The target is the prephenate dehydratase domain of the bifunctional chorismate mutase/prephenate dehydratase from Pseudomonas aeruginosa.

Target sequence: VAYLGPEGTFTQAAALKHFGNAVISTPMAAIDEVFREVAAGAVNFGVVPVENSTEGAVNHTLDSFLEHDMVICGEVELRIHHHLLVGETTKTDNITRIYSHAQSLAQCRKWLDSHYPSVERVAVSSNADAAKRVKSEWNSAAIAGDMAASLYDLSKLHEKIEDRPDNSTRFLIIGN

Starting minibinder sequence: MTKREKKIIKKLLKLKKELGKNFKNNPQYGFIIFIYRLVKKGYFDDYSEEFKEKVLEIAKDKQ

Here is the predicted structure of the unmutated complex.
């Protein structure tokens, strides 16, 4: 199963939810790459985001459907929970930076304004990248999900910090 | 309509023609439903009214 990577993202969680934890899943750098791998028969299925994702992801998925004759085999709805993650050595009383994807920072804005009003918020390319950076920094935290926490062995300093409790995202399962 | 709008409509019309001919054997029916749902959820609100009307017409004309 190919999915929009990197590892530790909600797209990986969607793949595991649909296919089970034993599935062999391969991260791709772009949505069109997922479509190409399925079209070539390199993998049997792909997982791509379509709803409550970034506006760009929906456009990229649509563009790829226009270029490929893919079948929609199913869909997955995933409840999105954001956590504030820290490393084993993080000095939690001296956090000076919080990393995450811009969308995730926006989804936690009220919570961050209340708990860390003066801490710098740094947008990065993915929640998984944010988690990766925090693993090696003593004064930083990341906003990411359960997959990223597990992948990088991070602790949840605060759980479920998203402003809206009913935040969910929809993914499509594509095939030939 | 824009170039992008025309491309989407072209694909939908091609699939509609194939569904009318080979309804039971056309696995692409899901794409028509996917686009219809995006229109209903407001994803295409900044697209032309002509585009949105054609999508709704295509999706409702089930044979």

All structures, and all verdicts on whether a mutation helps, harms or preserves binding, are computed rather than measured.

Per the model, a design with tyrosine in place of Arg4, valine in place of Ile8 and leucine in place of Phe31 probably has lower affinity than its parent sequence, the starting minibinder. Tyr4 lies against target Leu62 and Leu66, but trades the salt bridge to target Asp63 for a hydrogen bond. Val8 still meets target Leu66, while Leu31 keeps target Phe65 and loses Leu62. Either the missing charge or the smaller side chains could be responsible.

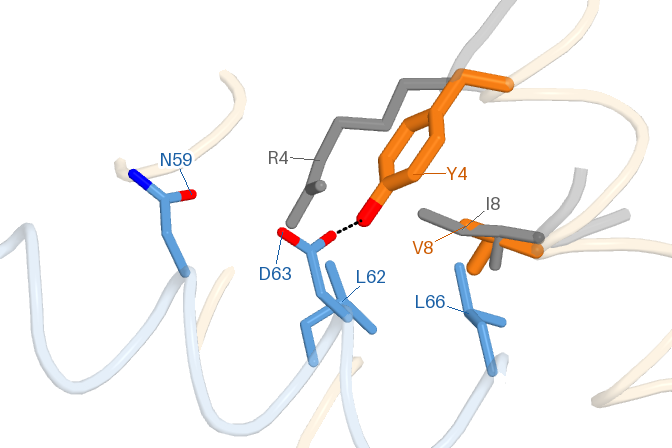
Tyrosine in place of Arg4 and valine in place of Ile8, with old side chains gray, new ones orange, and target Asn59, Leu62, Asp63 and Leu66 blue. Here and below, any dashes link polar atoms that lie close in one sampled model; only those that persist from model to model count as bonds in the text.

If histidine in place of Arg4, methionine in place of Lys11 and leucine in place of Pro27 are introduced, the predicted verdict for binding is severe impairment. The binder cannot be placed reliably, so its new contacts are unknown. In the parent sequence, Arg4 and Lys11 pair with target Asp63 and Asp69, and Pro27 rests on target Val71. Removing both positive charges plausibly loosens the binder's first helix.

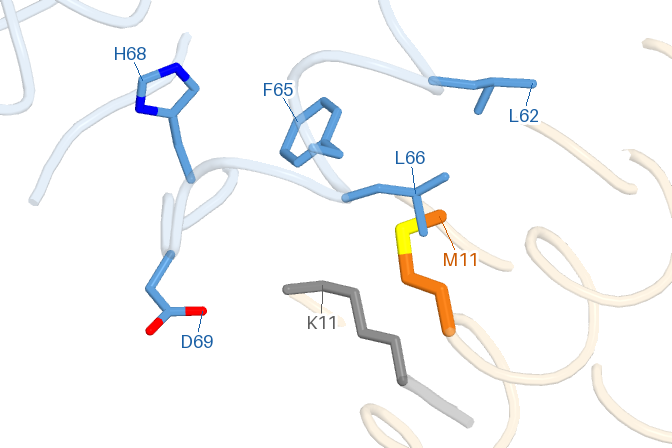
Methionine in place of Lys11, with target Phe65, Leu66 and Asp69.

The design with histidine in place of Arg37, tyrosine in place of Lys41 and histidine in place of Tyr43 is expected to bind about as well as the parent sequence, which is retained. The salt bridges from Arg37 to target Glu75 and from Lys41 to target Glu51 disappear. His43 leaves target Val58 and Asn59 and hydrogen-bonds to target Glu51, Ser53 and Ala57, largely through backbone atoms, which may offset the loss.

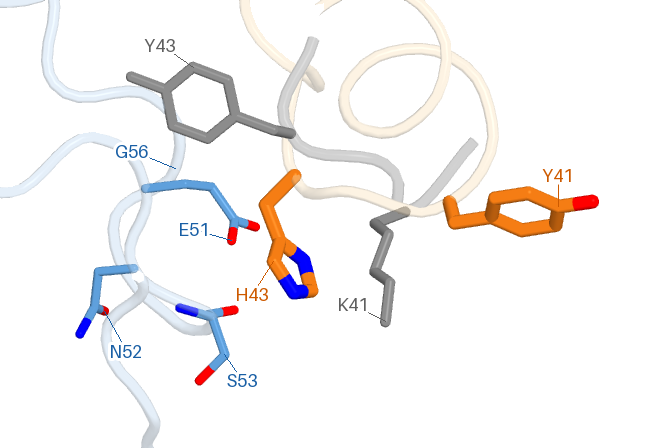
Histidine in place of Tyr43 and tyrosine in place of Lys41 near target Glu51 and Ser53, with the old binder overlaid on the new pose.

Per the model, histidine in place of Arg4, tryptophan in place of Phe34 and valine in place of Phe44 together probably lower affinity. Trp34 still covers the hydrophobic patch of target Val50, Phe65 and Leu172. However, His4 only grazes target Asp63, and the short Val44 gives up target Leu62, so the cost may lie at these flanking positions as well as in the bulkier ring.

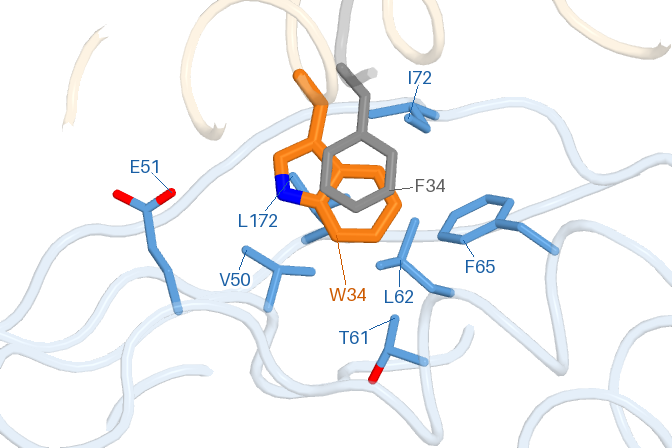
Tryptophan in place of Phe34, with target Val50, Leu62, Phe65 and Leu172.

If arginine in place of Lys7, arginine in place of Lys14 and phenylalanine in place of Tyr43 are introduced, the computed verdict for binding is improvement. Arg7 stays on target Leu66 and adds a salt bridge to target Glu67. Arg14 pairs with target Asp69, whereas Lys14 has no lasting partner. Lacking a hydroxyl, Phe43 swaps the hydrogen bond to target Asn59 for packing against target Glu55, Val58 and Asn59. Arginine's longer reach may suit this acidic edge, although no mutation is tested alone. This design becomes the parent sequence.

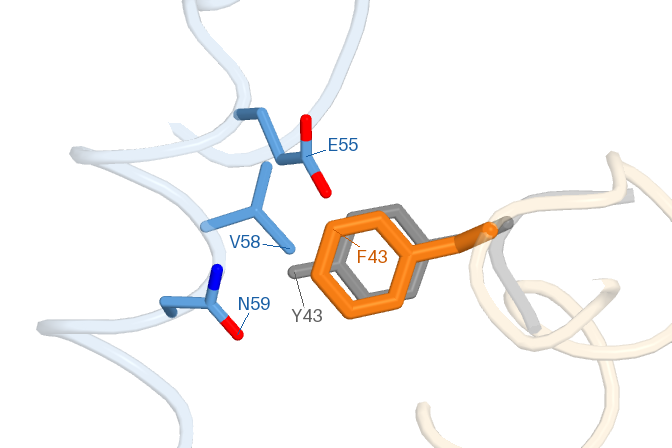
Phenylalanine in place of Tyr43, with target Glu55, Val58 and Asn59.

The design with lysine in place of both Arg4 and Gln28, glutamine in place of Ile35 and leucine in place of Phe44 is predicted to bind far less tightly than the parent sequence. No trustworthy complex emerges. In the parent sequence, Arg4 holds target Asn59 and Asp63, Gln28 makes only glancing contacts, and Ile35 and Phe44 face target Leu62. A polar glutamine beside that leucine is one possible cause.

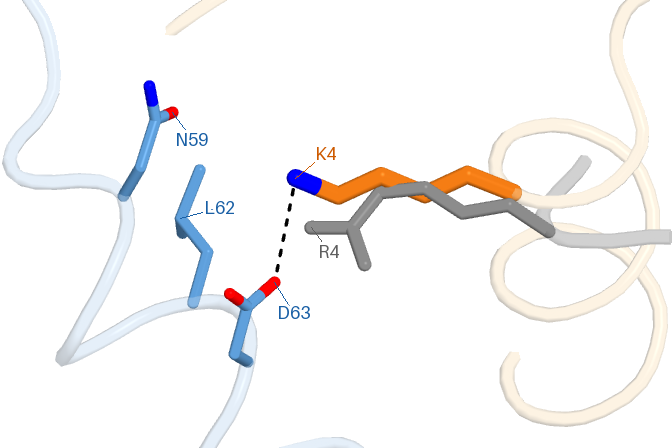
Lysine in place of Arg4, with target Asn59, Leu62 and Asp63.

Per the model, combining valine in place of Gln28, arginine in place of Phe34, tyrosine in place of Phe43 and isoleucine in place of Phe44 probably lowers affinity sharply. The binder's position is again too uncertain to read contacts. Phe34 normally sits on target Val50, Phe65 and Leu172, where burying a charge would likely be costly, though the other mutations may contribute.

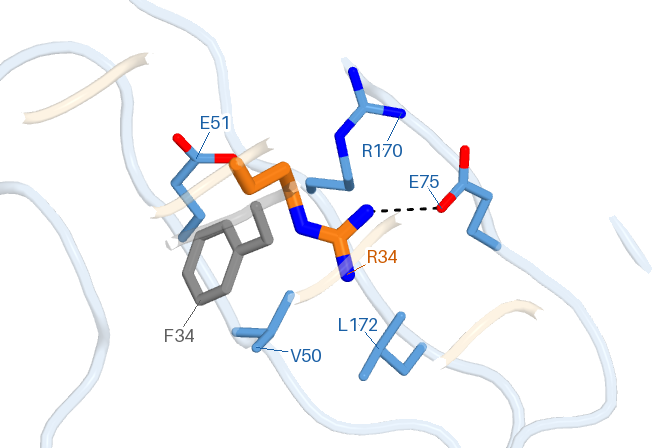
Arginine in place of Phe34 near target Val50, Glu75 and Leu172, with the old binder overlaid on the new pose.

If lysine in place of Gln28, asparagine in place of Gly30 and leucine in place of Phe34 are introduced, the modelled verdict for binding is essentially no change. Lys28 remains peripheral. Asn30 packs against target Ile72 and hydrogen-bonds to its backbone, where glycine only brushes that residue. Leu34 contacts target Val50 and Ile72 but loses Phe65 and Leu172. Gain and loss may cancel, and the parent sequence stands.

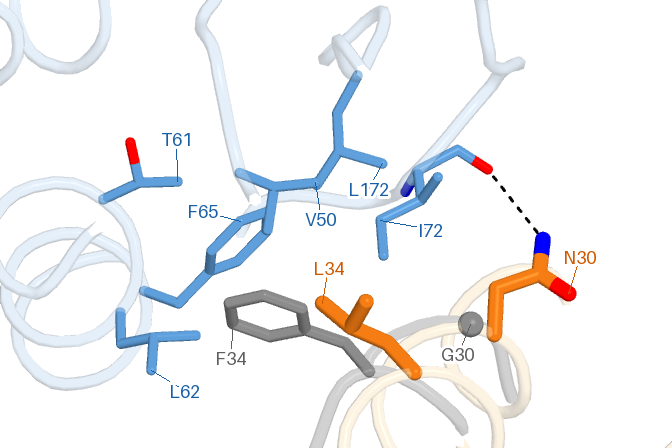
Leucine in place of Phe34 and asparagine in place of Gly30, with target Val50, Phe65, Ile72 and Leu172.

The design with alanine in place of Tyr29, asparagine in place of Gly30 and methionine in place of Lys62 is expected to bind more tightly than the parent sequence. Asn30 again engages the strand backbone at target Ile72, this time with binder Phe34 intact. Binder positions 29 and 62 have no stable target contact before or after, so the amide is the most visible explanation, but indirect effects remain possible. All three mutations are carried forward.

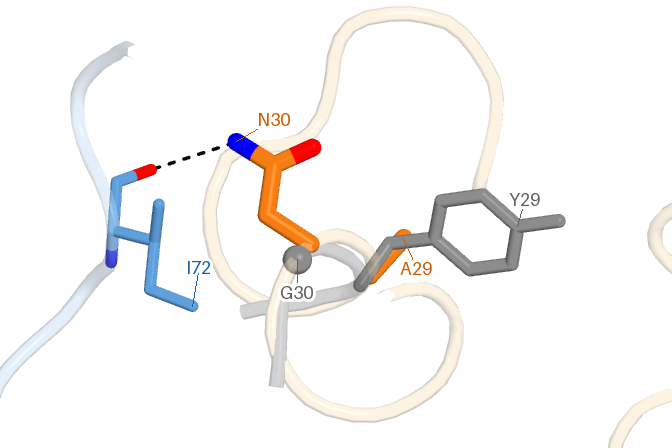
Asparagine in place of Gly30 and alanine in place of Tyr29, with target Ile72.

Per the model, aspartate in place of Lys21, leucine in place of Phe34 and glutamate in place of Asp61 together probably reduce affinity. Binder positions 21 and 61 stay off the interface. Leu34 falls short of target Phe65 and Leu172, and the binder's Leu38 and Phe43 come away from target Val58. Thinner packing may matter in this combination, but the contacts do not settle the cause.

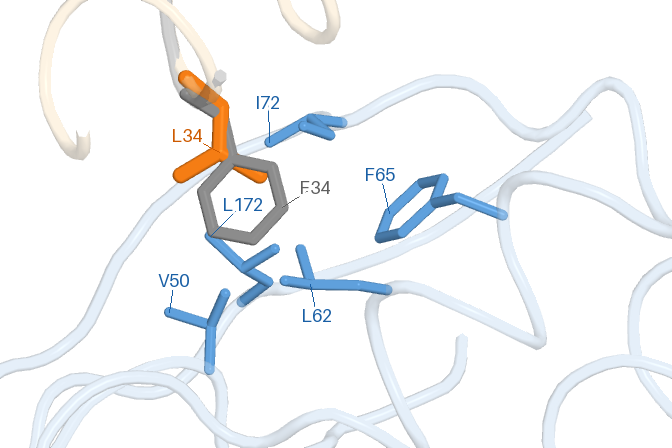
Leucine in place of Phe34, with target Val50, Phe65, Ile72 and Leu172.

If lysine is introduced in place of both Arg4 and Gln28, and leucine in place of both Phe34 and Ile35, the predicted verdict for binding is little change. Lys4 preserves the salt bridge to target Asp63, while Lys28 finds no steady partner. Leu34 covers less of the hydrophobic patch, but Leu35 sits more fully on target Leu62 than isoleucine does, perhaps compensating. The parent sequence is kept.

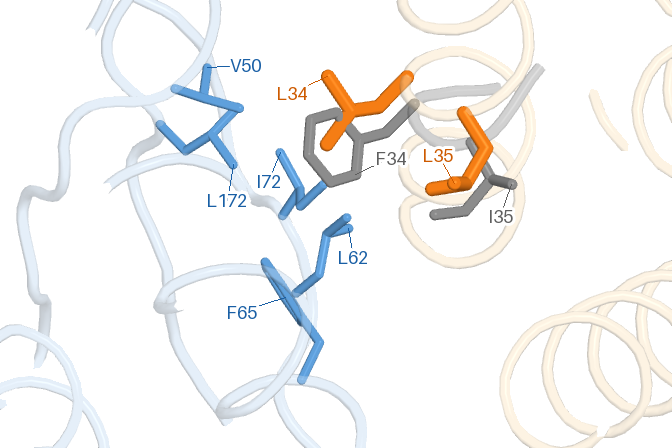
Leucine in place of both Phe34 and Ile35, with target Val50, Leu62, Phe65 and Ile72.

The design with glutamine in place of Arg7, histidine in place of both Asn30 and Phe43, and arginine in place of Lys41 is computed to bind less tightly than the parent sequence. Gln7 scarcely reaches target Leu66, and His30 loses the backbone hydrogen bond to target Ile72. Arg41 switches from target Glu51 to Glu75 and presses against the similarly charged target Arg170. His43 hydrogen-bonds to target Glu51 but leaves Glu55, Val58 and Asn59. The new polar contacts apparently fail to repay the losses.

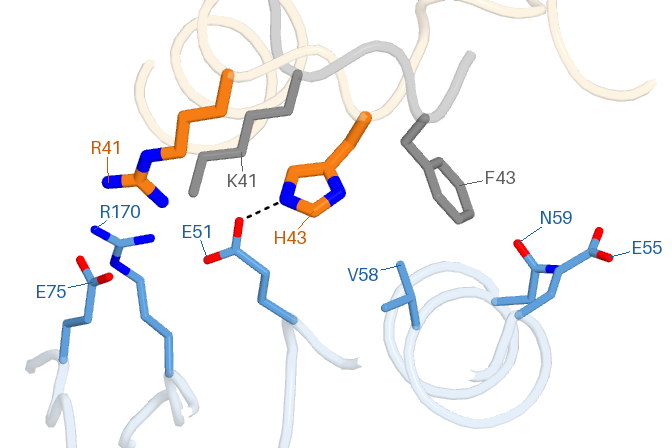
Arginine in place of Lys41 and histidine in place of Phe43, with target Glu51, Val58, Glu75 and Arg170.

Per the model, lysine in place of Gln28, leucine in place of both Phe34 and Phe44, and glutamate in place of Asp61 together probably boost affinity. Lys28 and Glu61 make no lasting target contact. Leu34 keeps only target Val50 and Ile72, and Leu44 merely skims target Leu62, so the mutated residues' own contacts do not explain the gain. The smaller side chains may let the binder's second helix settle differently, since its Arg37 gains a salt bridge to target Glu51 and its Leu38 shifts onto target Glu51 and Ala57. This design becomes the parent sequence.

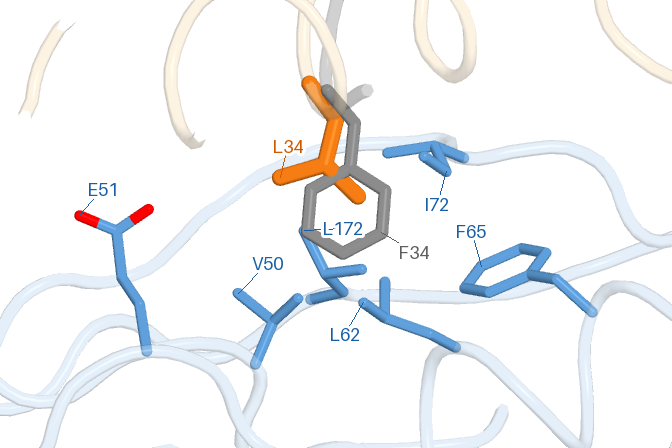
Leucine in place of Phe34, with target Val50, Glu51, Phe65 and Ile72.

If lysine in place of Arg4, glutamine in place of Lys16 and tryptophan in place of Leu34 are introduced, the modelled verdict for binding is slight impairment. Lys4 still pairs with target Asp63, and position 16 stays outside the interface. Trp34 adds packing against target Thr61, Leu62, Phe65 and Leu172, yet binder Arg37 loses target Glu51 and binder Lys11 loses its hydrogen bond to the backbone of target Phe65. The large ring may fill the patch at its neighbours' expense.

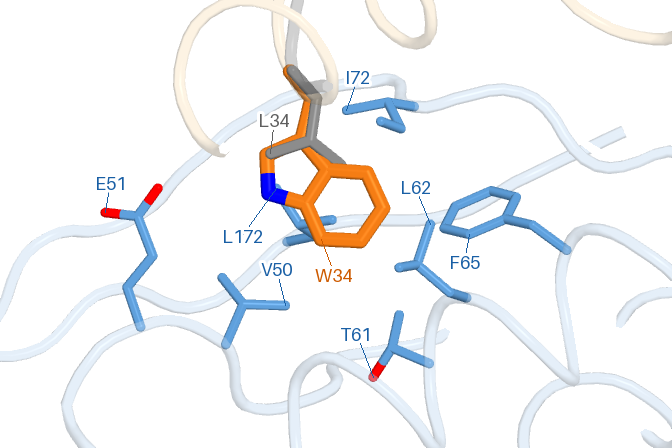
Tryptophan in place of Leu34, with target Val50, Thr61, Leu62, Phe65 and Leu172.

The best design overall carries Arg7, Arg14, Lys28, Ala29, Asn30, Leu34, Phe43, Leu44, Glu61 and Met62. It is predicted to bind far better than the starting minibinder, with moderate confidence in the modelled interface.

Final sequence: MTKREKRIIKKLLRLKKELGKNFKNNPKANFIILIYRLVKKGFLDDYSEEFKEKVLEIAKEMQ

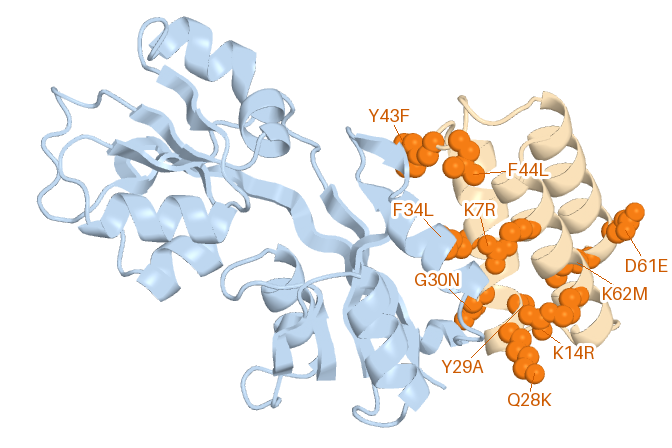
The whole final complex, with the target pale blue, the binder pale orange and side chains that differ from the start as orange spheres.

The predictions favor a binder with a hydrophobic centre flanked by positive charges. On its first helix, basic residues at positions 4, 7, 11 and 14 pair with target Asp63, Glu67 and Asp69, while Ile8 covers target Leu66. On the second, nonpolar residues at 31, 34 and 38 cover target Val50, Leu62, Phe65 and Ile72, and asparagine at 30 reaches the backbone of that isoleucine. Binder Arg37 and Lys41 engage target Glu51 and Glu75, though they appear replaceable when histidine occupies 43, where the best design packs a phenylalanine.

At binder position 34, the predictions accept phenylalanine or leucine depending on the accompanying mutations, and disfavor the designs with arginine or tryptophan, so broader contact alone is a poor guide. They also argue against removing the charge at 4 or 11 or putting a polar residue at 35, although each of these lessons is inferred from mutations made in combination.